Editing a minibinder against a clostridial DUF4259 protein

The surface this binder covers is mostly helical and crowded with glutamates and aspartates. Among them sit polar residues, a tyrosine, a phenylalanine and a short loop carrying glycine and methionine. It belongs to the target, a DUF4259 domain-containing protein from Clostridia, and a 91-residue minibinder meets it with its first two helices.

Target sequence: MGIWGLDIYDDDLAMDIKREFEEYLEQGMDENEALEEVIFNNDSLLEEVEECGTFILVLGVLLKENQITNSKIDKLLRELKNNKEYWNYVRDNSNDLYESRMDLLKELI

Starting binder sequence: DNLTPRQHIRVVLAYLRRMRYIAIDLRREYVDRLRREGKSPEEIREQRVVVRDKFRPIMTKYKEKLEQSPARRFERFLREYRRAIIEALRN

This is the structural model for those sequences.
Amino acid sequence: MGIWGLDIYDDDLAMDIKREFEEYLEQGMDENEALEEVIFNNDSLLEEVEECGTFILVLGVLLKENQITNSKIDKLLRELKNNKEYWNYVRDNSNDLYESRMDLLKELI
Amino acid sequence: DNLTPRQHIRVVLAYLRRMRYIAIDLRREYVDRLRREGKSPEEIREQRVVVRDKFRPIMTKYKEKLEQSPARRFERFLREYRRAIIEALRN
């Protein structure tokens, strides 16, 4: 997953989410338990145009890296595909980032 | 203060992150102590669930306070939150 052009983990927020997830695993949570705790603690990010896509994408990457499924995250990924505000925001910041993030989303759906 | 709505939200998110890491650090210390005491993996899992159930309503309460309040109150809320989390670990 970390080879998709502009790496999702070059984003400080995405690395922060991954480190939180790994901490929960070290504390003894299984992968589903850890992801649910991450979602609980970070649900405010879902309401923010600038943060929501990175958060949803890193959740999708964590599913793939850990070979698990989660219907809540799958729904978020499908909703992100149609989130015009997010994609306009990303494109306005960088065409390269936009293309990288769209390619990543396609791999995660 | 003179924060724009976007600046306010960014400060809220920064304080939410600080709240998460307070809970993470304190839970890690607690779990590490249980391991040093020789507790079984099952007993540690049971205690982790108890701690989670105590932490979550406290975290929800202070998330709401941050979202509904001016940023000048946030350091006080963080101190109150930290005390509440520490007390939850003691009981």

Every structure here, and every gain, loss or lack of change in binding, is computed rather than measured. Each mutant is compared with the parent sequence, meaning the best design up to that point. Residues belong to the binder unless marked as the target's.

What happens with R28->P in helix 1 and E67->R in helix 2? Predicted binding is sharply reduced. In the parent sequence, R28 forms a salt bridge with target E23, and E67 hydrogen bonds to target S44. The mutant cannot be placed reliably on the target. Proline removes a charge and probably disturbs the helix, though either edit could contribute.

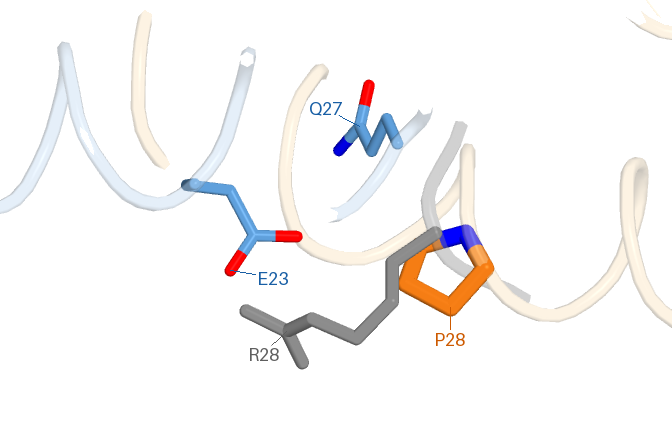
R28->P is overlaid on the parent pose near target E23 and Q27, with the old side chain gray, the new one orange and target residues blue. Only one of the repeated predictions is pictured each time, with dashes for its possible hydrogen bonds; the text counts only contacts that most of the models share.

How do R6->P and L13->P, both early in helix 1, fare? The modelled interaction gets far weaker. R6 normally pairs with the target's acidic loop at E48, E50 and E51, while L13 rests against target L45 and E51. No dependable complex emerges, plausibly because prolines remove these side chains and also interrupt the helix's backbone hydrogen bonds.

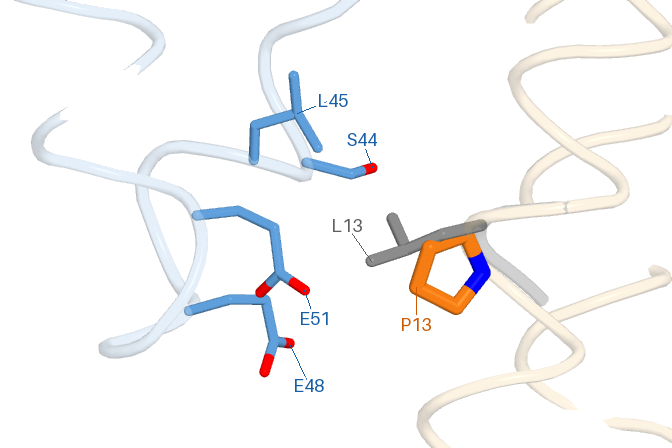
L13->P is overlaid on the parent pose beside target S44, L45, E48 and E51.

What about V31->Q in helix 1 with R56->F in helix 2? This pair is predicted to diminish binding greatly. V31 only grazes target Q27, but R56 bridges to target E37 and lies against target F40. Phenylalanine cannot supply that charge pairing, although the mutant's placement is too uncertain to show what changes.

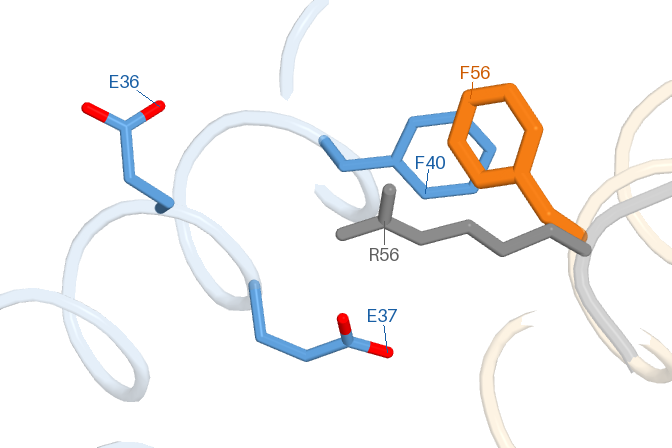
R56->F appears on the parent pose with target E36, E37 and F40.

What does R6->E do alone? Predicted binding falls steeply. An arginine paired with target E48, E50 and E51 becomes an acid itself, and the binder finds no convincing position. Repulsion from the loop is the likely cause, and this time the loss belongs to a single edit.

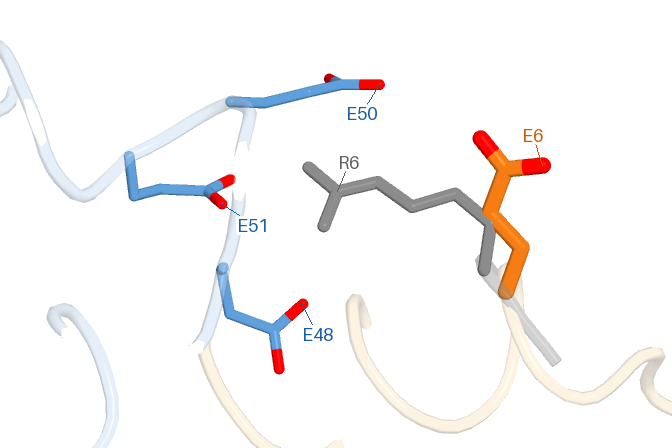
R6->E is shown on the parent pose facing target E48, E50 and E51.

What if helix 2 takes R56->S and K63->E? The modelled interaction becomes much weaker. In the parent sequence, R56 pairs with target E37, while K63 pairs with target D43 and hydrogen bonds to target S44. The mutant has no trustworthy pose, but trading these positive charges for a serine and an acid probably suits the surface poorly.

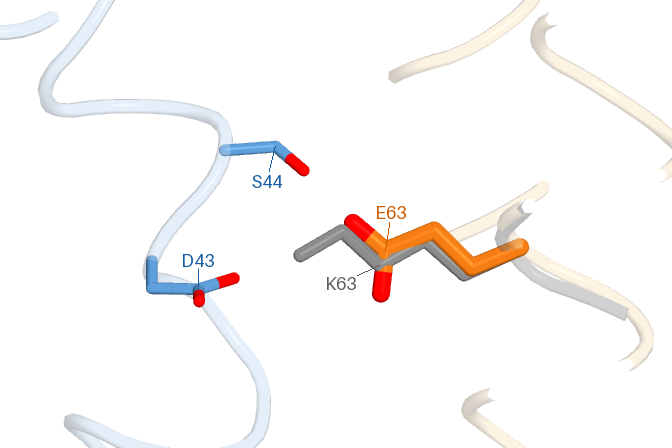
K63->E is laid onto the parent pose next to target D43 and S44.

How does R6->D combine with T60->W in helix 2? Predicted binding is greatly reduced. The binder adopts a different pose, where neither new residue keeps a steady contact. The salt bridges of R6 are gone, as is the glancing touch of T60 on target F40. The result echoes the earlier charge reversal at position 6, though the bulky tryptophan may also matter.

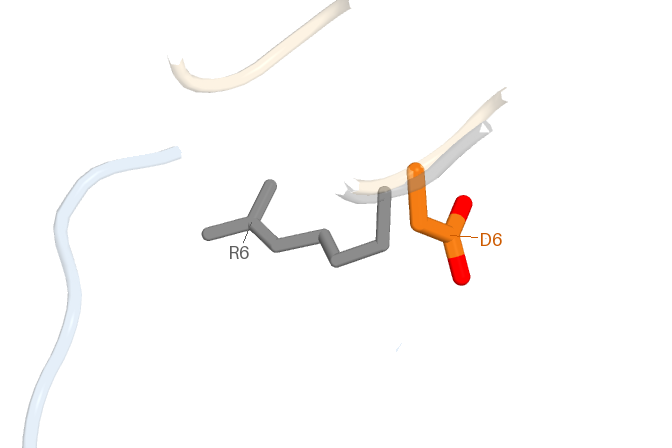
R6->D is shown with no target residue near enough to draw.

What comes of R48->L in helix 2? It is predicted to boost binding, and this mutant becomes the parent sequence. R48 hydrogen bonds to the backbone of target G28, leans on target M29 and bridges to target E33, whereas leucine simply nestles against G28. Elsewhere, R27, V31 and M59 gain packing against target M29, Q27 and F40 respectively, while R6 and I9 lose some contact with the acidic loop. A shorter, nonpolar side chain may let the helices settle more snugly, outweighing the lost salt bridge.

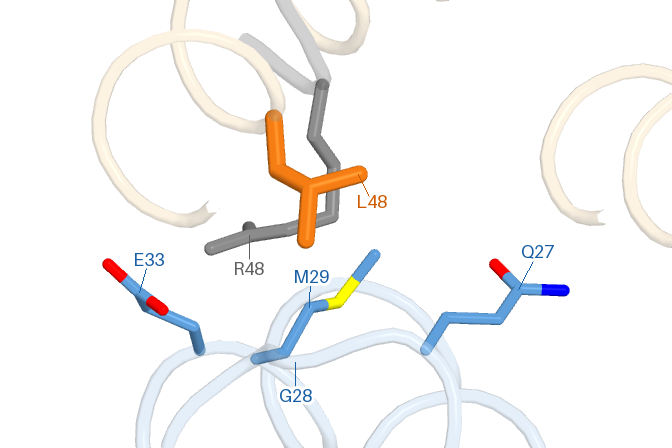
R48->L sits among target Q27, G28, M29 and E33.

What follows from R20->H and R28->K in helix 1? The modelled interaction weakens greatly. R20 bridges to target D16 and E20 and hydrogen bonds to target N42, but histidine keeps only the packing against target N41. K28 is still positive, yet loses the salt bridge to target E23. Either loss of charge pairing could explain the drop.

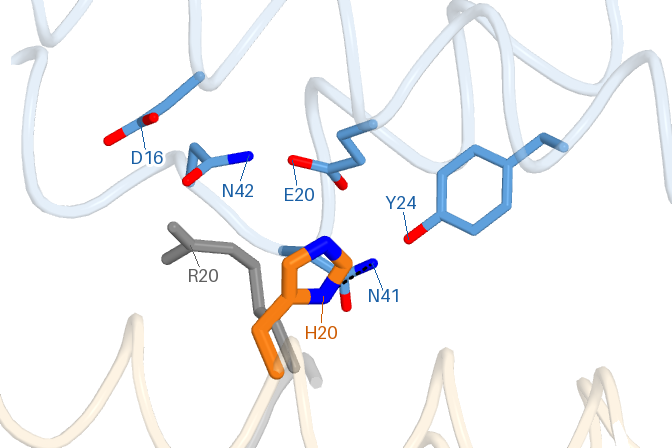
R20->H is surrounded by target D16, E20, Y24, N41 and N42.

How does the single edit M59->N in helix 2 play out? Predicted binding drops a long way. Methionine lies against the ring of target F40, and with asparagine there is no reliable complex. A short, polar amide is probably a poor cover for this hydrophobic spot.

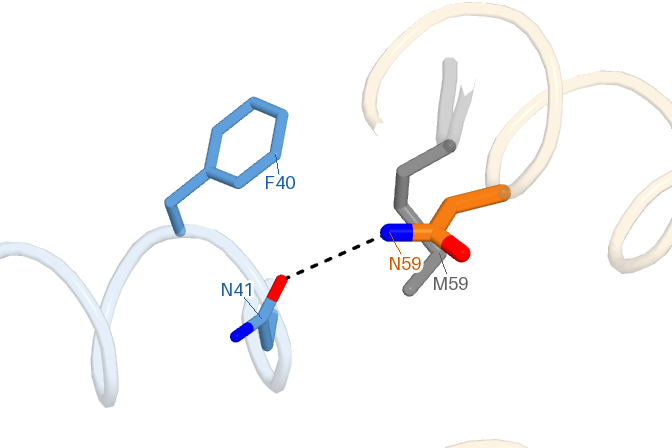
M59->N is shown beside target F40 and N41.

And R28->Y together with K63->R? These edits are expected to diminish binding severely. The parent sequence links R28 to target E23 and K63 to target D43 and S44, while the mutant's contacts cannot be read with confidence. Tyrosine removes a charge and arginine retains one, which casts suspicion on position 28 without settling the matter.

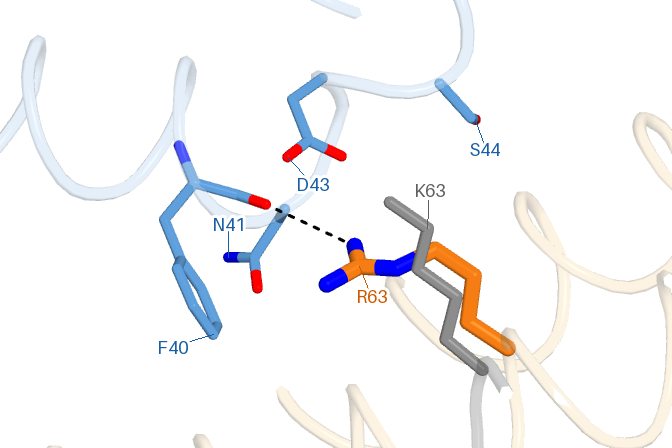
K63->R appears with target F40, N41, D43 and S44.

What is the effect of R17->I and V31->Q, both in helix 1? The modelled interaction gets much weaker. Isoleucine gives up the salt bridge to target D16, while glutamine still touches target Q27 as valine does. R27 also loses its bridge to target E37, and R35 its hydrogen bond to target E26. New contacts, including E67 with target S44, apparently do not compensate.

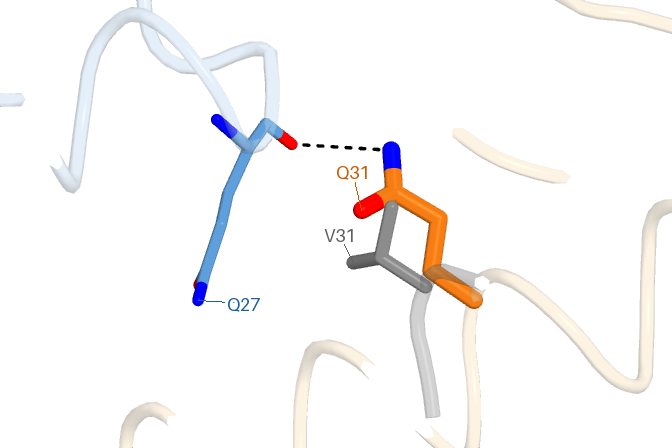
V31->Q is drawn next to target Q27.

Where do R6->E and R20->Y lead? Predicted binding is heavily reduced. Position 6 lets go of target E50. Tyrosine rests on target N41 and hydrogen bonds to its backbone, but lacks arginine's salt bridges to target D16 and E20. Since R6->E is damaging alone in the starting design, the tyrosine's share is unclear.

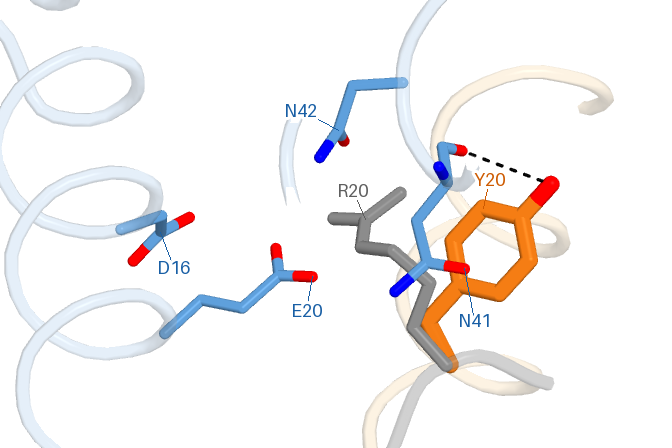
R20->Y is shown with target D16, E20, N41 and N42.

What does R35->P, late in helix 1, bring? It is predicted to diminish binding markedly. The hydrogen bond from R35 to the backbone of target E26 disappears, and V31, a turn away, comes off target Q27. That wider effect suggests that proline distorts this stretch of helix.

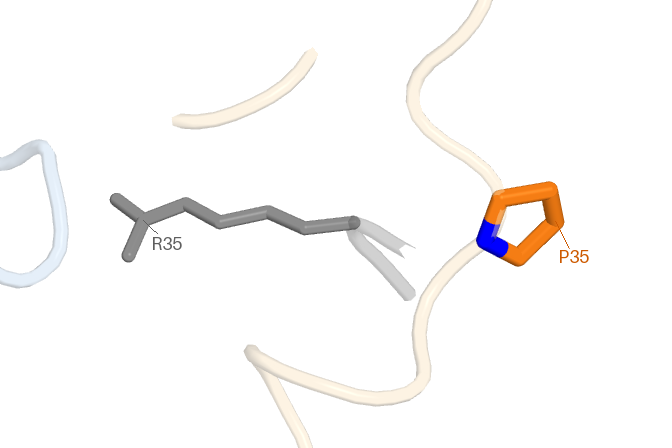
R35->P is pictured with no target residue within drawing range.

How do I9->R and R20->K in helix 1 perform? The modelled interaction gets stronger, so both edits join L48 in the parent sequence. Where isoleucine merely brushes target E48, R9 forms salt bridges with target E47 and E48, and R10 now pairs with E48 too. K20 gives up target D16 but keeps the contacts with target E20, N41 and N42. The added charge pairing is an attractive explanation, though neither edit is tested alone.

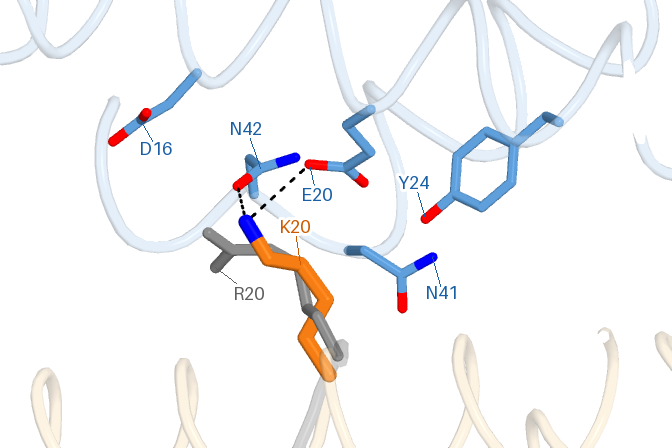
R20->K lies among target D16, E20, Y24, N41 and N42.

What about R35->L? Predicted binding is essentially unchanged, and the parent sequence stays. R35 here hydrogen bonds to the backbone of target E26 and Q27, while leucine makes no lasting contact. Those bonds seem dispensable, which supports the idea that proline's cost at this position comes from the helix backbone.

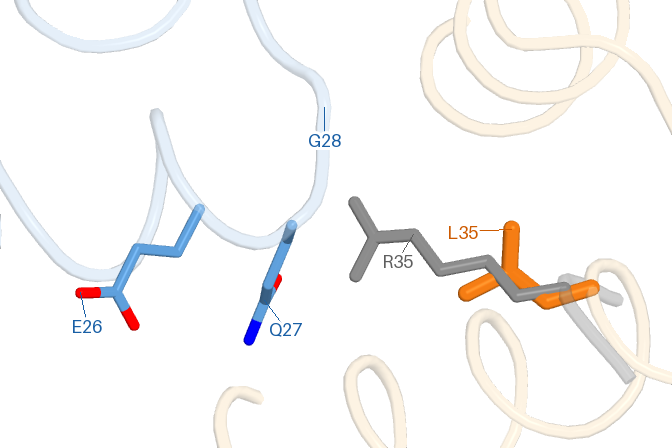
R35->L is shown near target E26, Q27 and G28.

What happens with R52->I in helix 2? The modelled interaction stays about as strong, and the edit is not kept. Arginine only skims target E37, whereas isoleucine packs against target M29. R27 meanwhile loses its own contact with that methionine, so the packing may be redistributed more than improved.

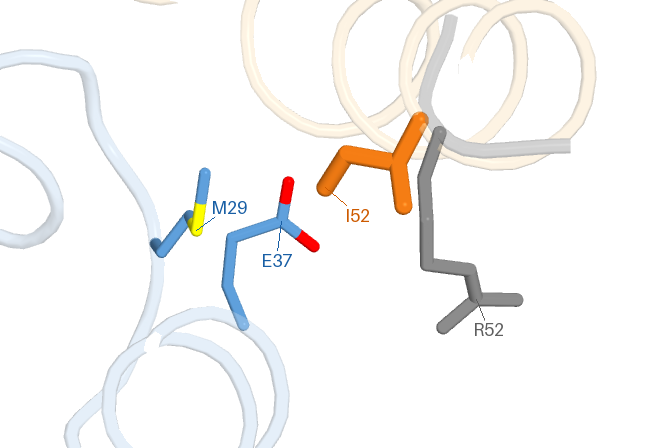
R52->I appears beside target M29 and E37.

How does helix 2 respond to I44->L with K63->Q? Predicted binding holds roughly level, leaving the parent sequence in place. Either side chain at position 44 hardly reaches target Q27. Glutamine drops lysine's salt bridge to target D43 and its hydrogen bond to target S44, suggesting that neither is essential.

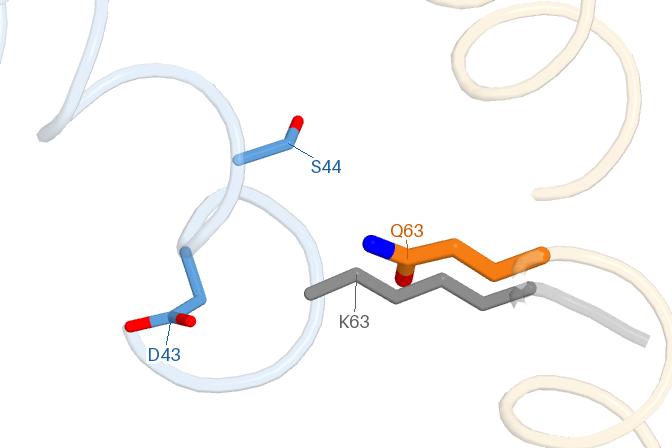
K63->Q is drawn with target D43 and S44.

What if K63->Q comes with R45->K, also in helix 2? Predicted binding again shows little change, and neither edit is carried forward. Position 45 trades a hydrogen bond to the backbone of target G28 for salt bridges with target D30 and E33, while Q63 just grazes target S44. New salt bridges do not guarantee a predicted gain.

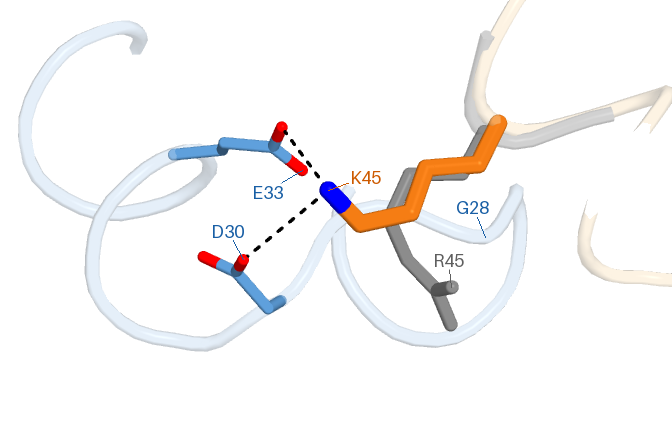
R45->K is shown with target G28, D30 and E33.

What do R9->Q and R56->H do together? The modelled interaction is about the same, so the parent sequence stands. Histidine still lies against target F40 and replaces the salt bridge to target E37 with a hydrogen bond. Glutamine loses the bridges to target E47 and E48. The contacts do not explain why this costs so little, which cautions against crediting the earlier gain to R9 alone.

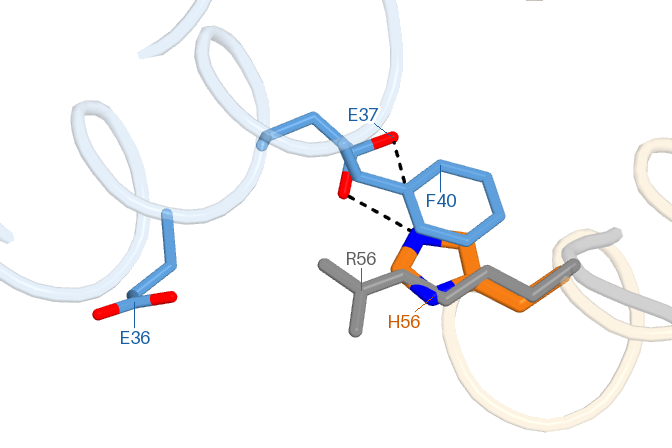
R56->H sits beside target E36, E37 and F40.

The best design in the series carries I9->R, R20->K and R48->L, and its predicted binding is far stronger than that of the start.

Final binder sequence: DNLTPRQHRRVVLAYLRRMKYIAIDLRREYVDRLRREGKSPEEIREQLVVVRDKFRPIMTKYKEKLEQSPARRFERFLREYRRAIIEALRN

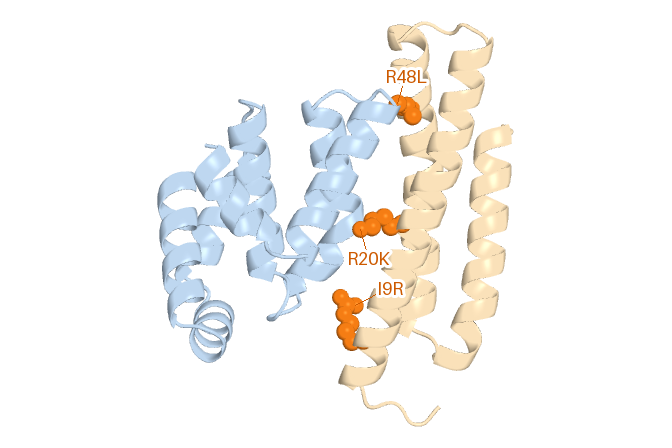
The final complex shows the target in pale blue and the binder in pale orange, with side chains that differ from the start as orange spheres.

The predictions favor a binder that lays positive side chains along helix 1: R6, R9 and R10 facing the target's acids from E47 to E51, R17 at target D16, K20 at target E20, R27 at target E37 and R28 at target E23. The evidence is most direct for R6. Positions 17, 20 and 28 change only in paired edits, which point to arginine at 17 and 28 and lysine or arginine at 20. Position 9 appears to tolerate glutamine.

They also favor nonpolar packing from helix 2, with leucine at 48 against target G28 and M29, and methionine at 59 on target F40. Position 56 seems to suit a side chain that can both touch that ring and bond to target E37, as arginine and histidine do. Positions 35, 44, 45, 52 and 63 have some latitude. The changes to avoid, by these predictions, are an acid at position 6, a short polar residue such as asparagine at 59, and proline within helix 1.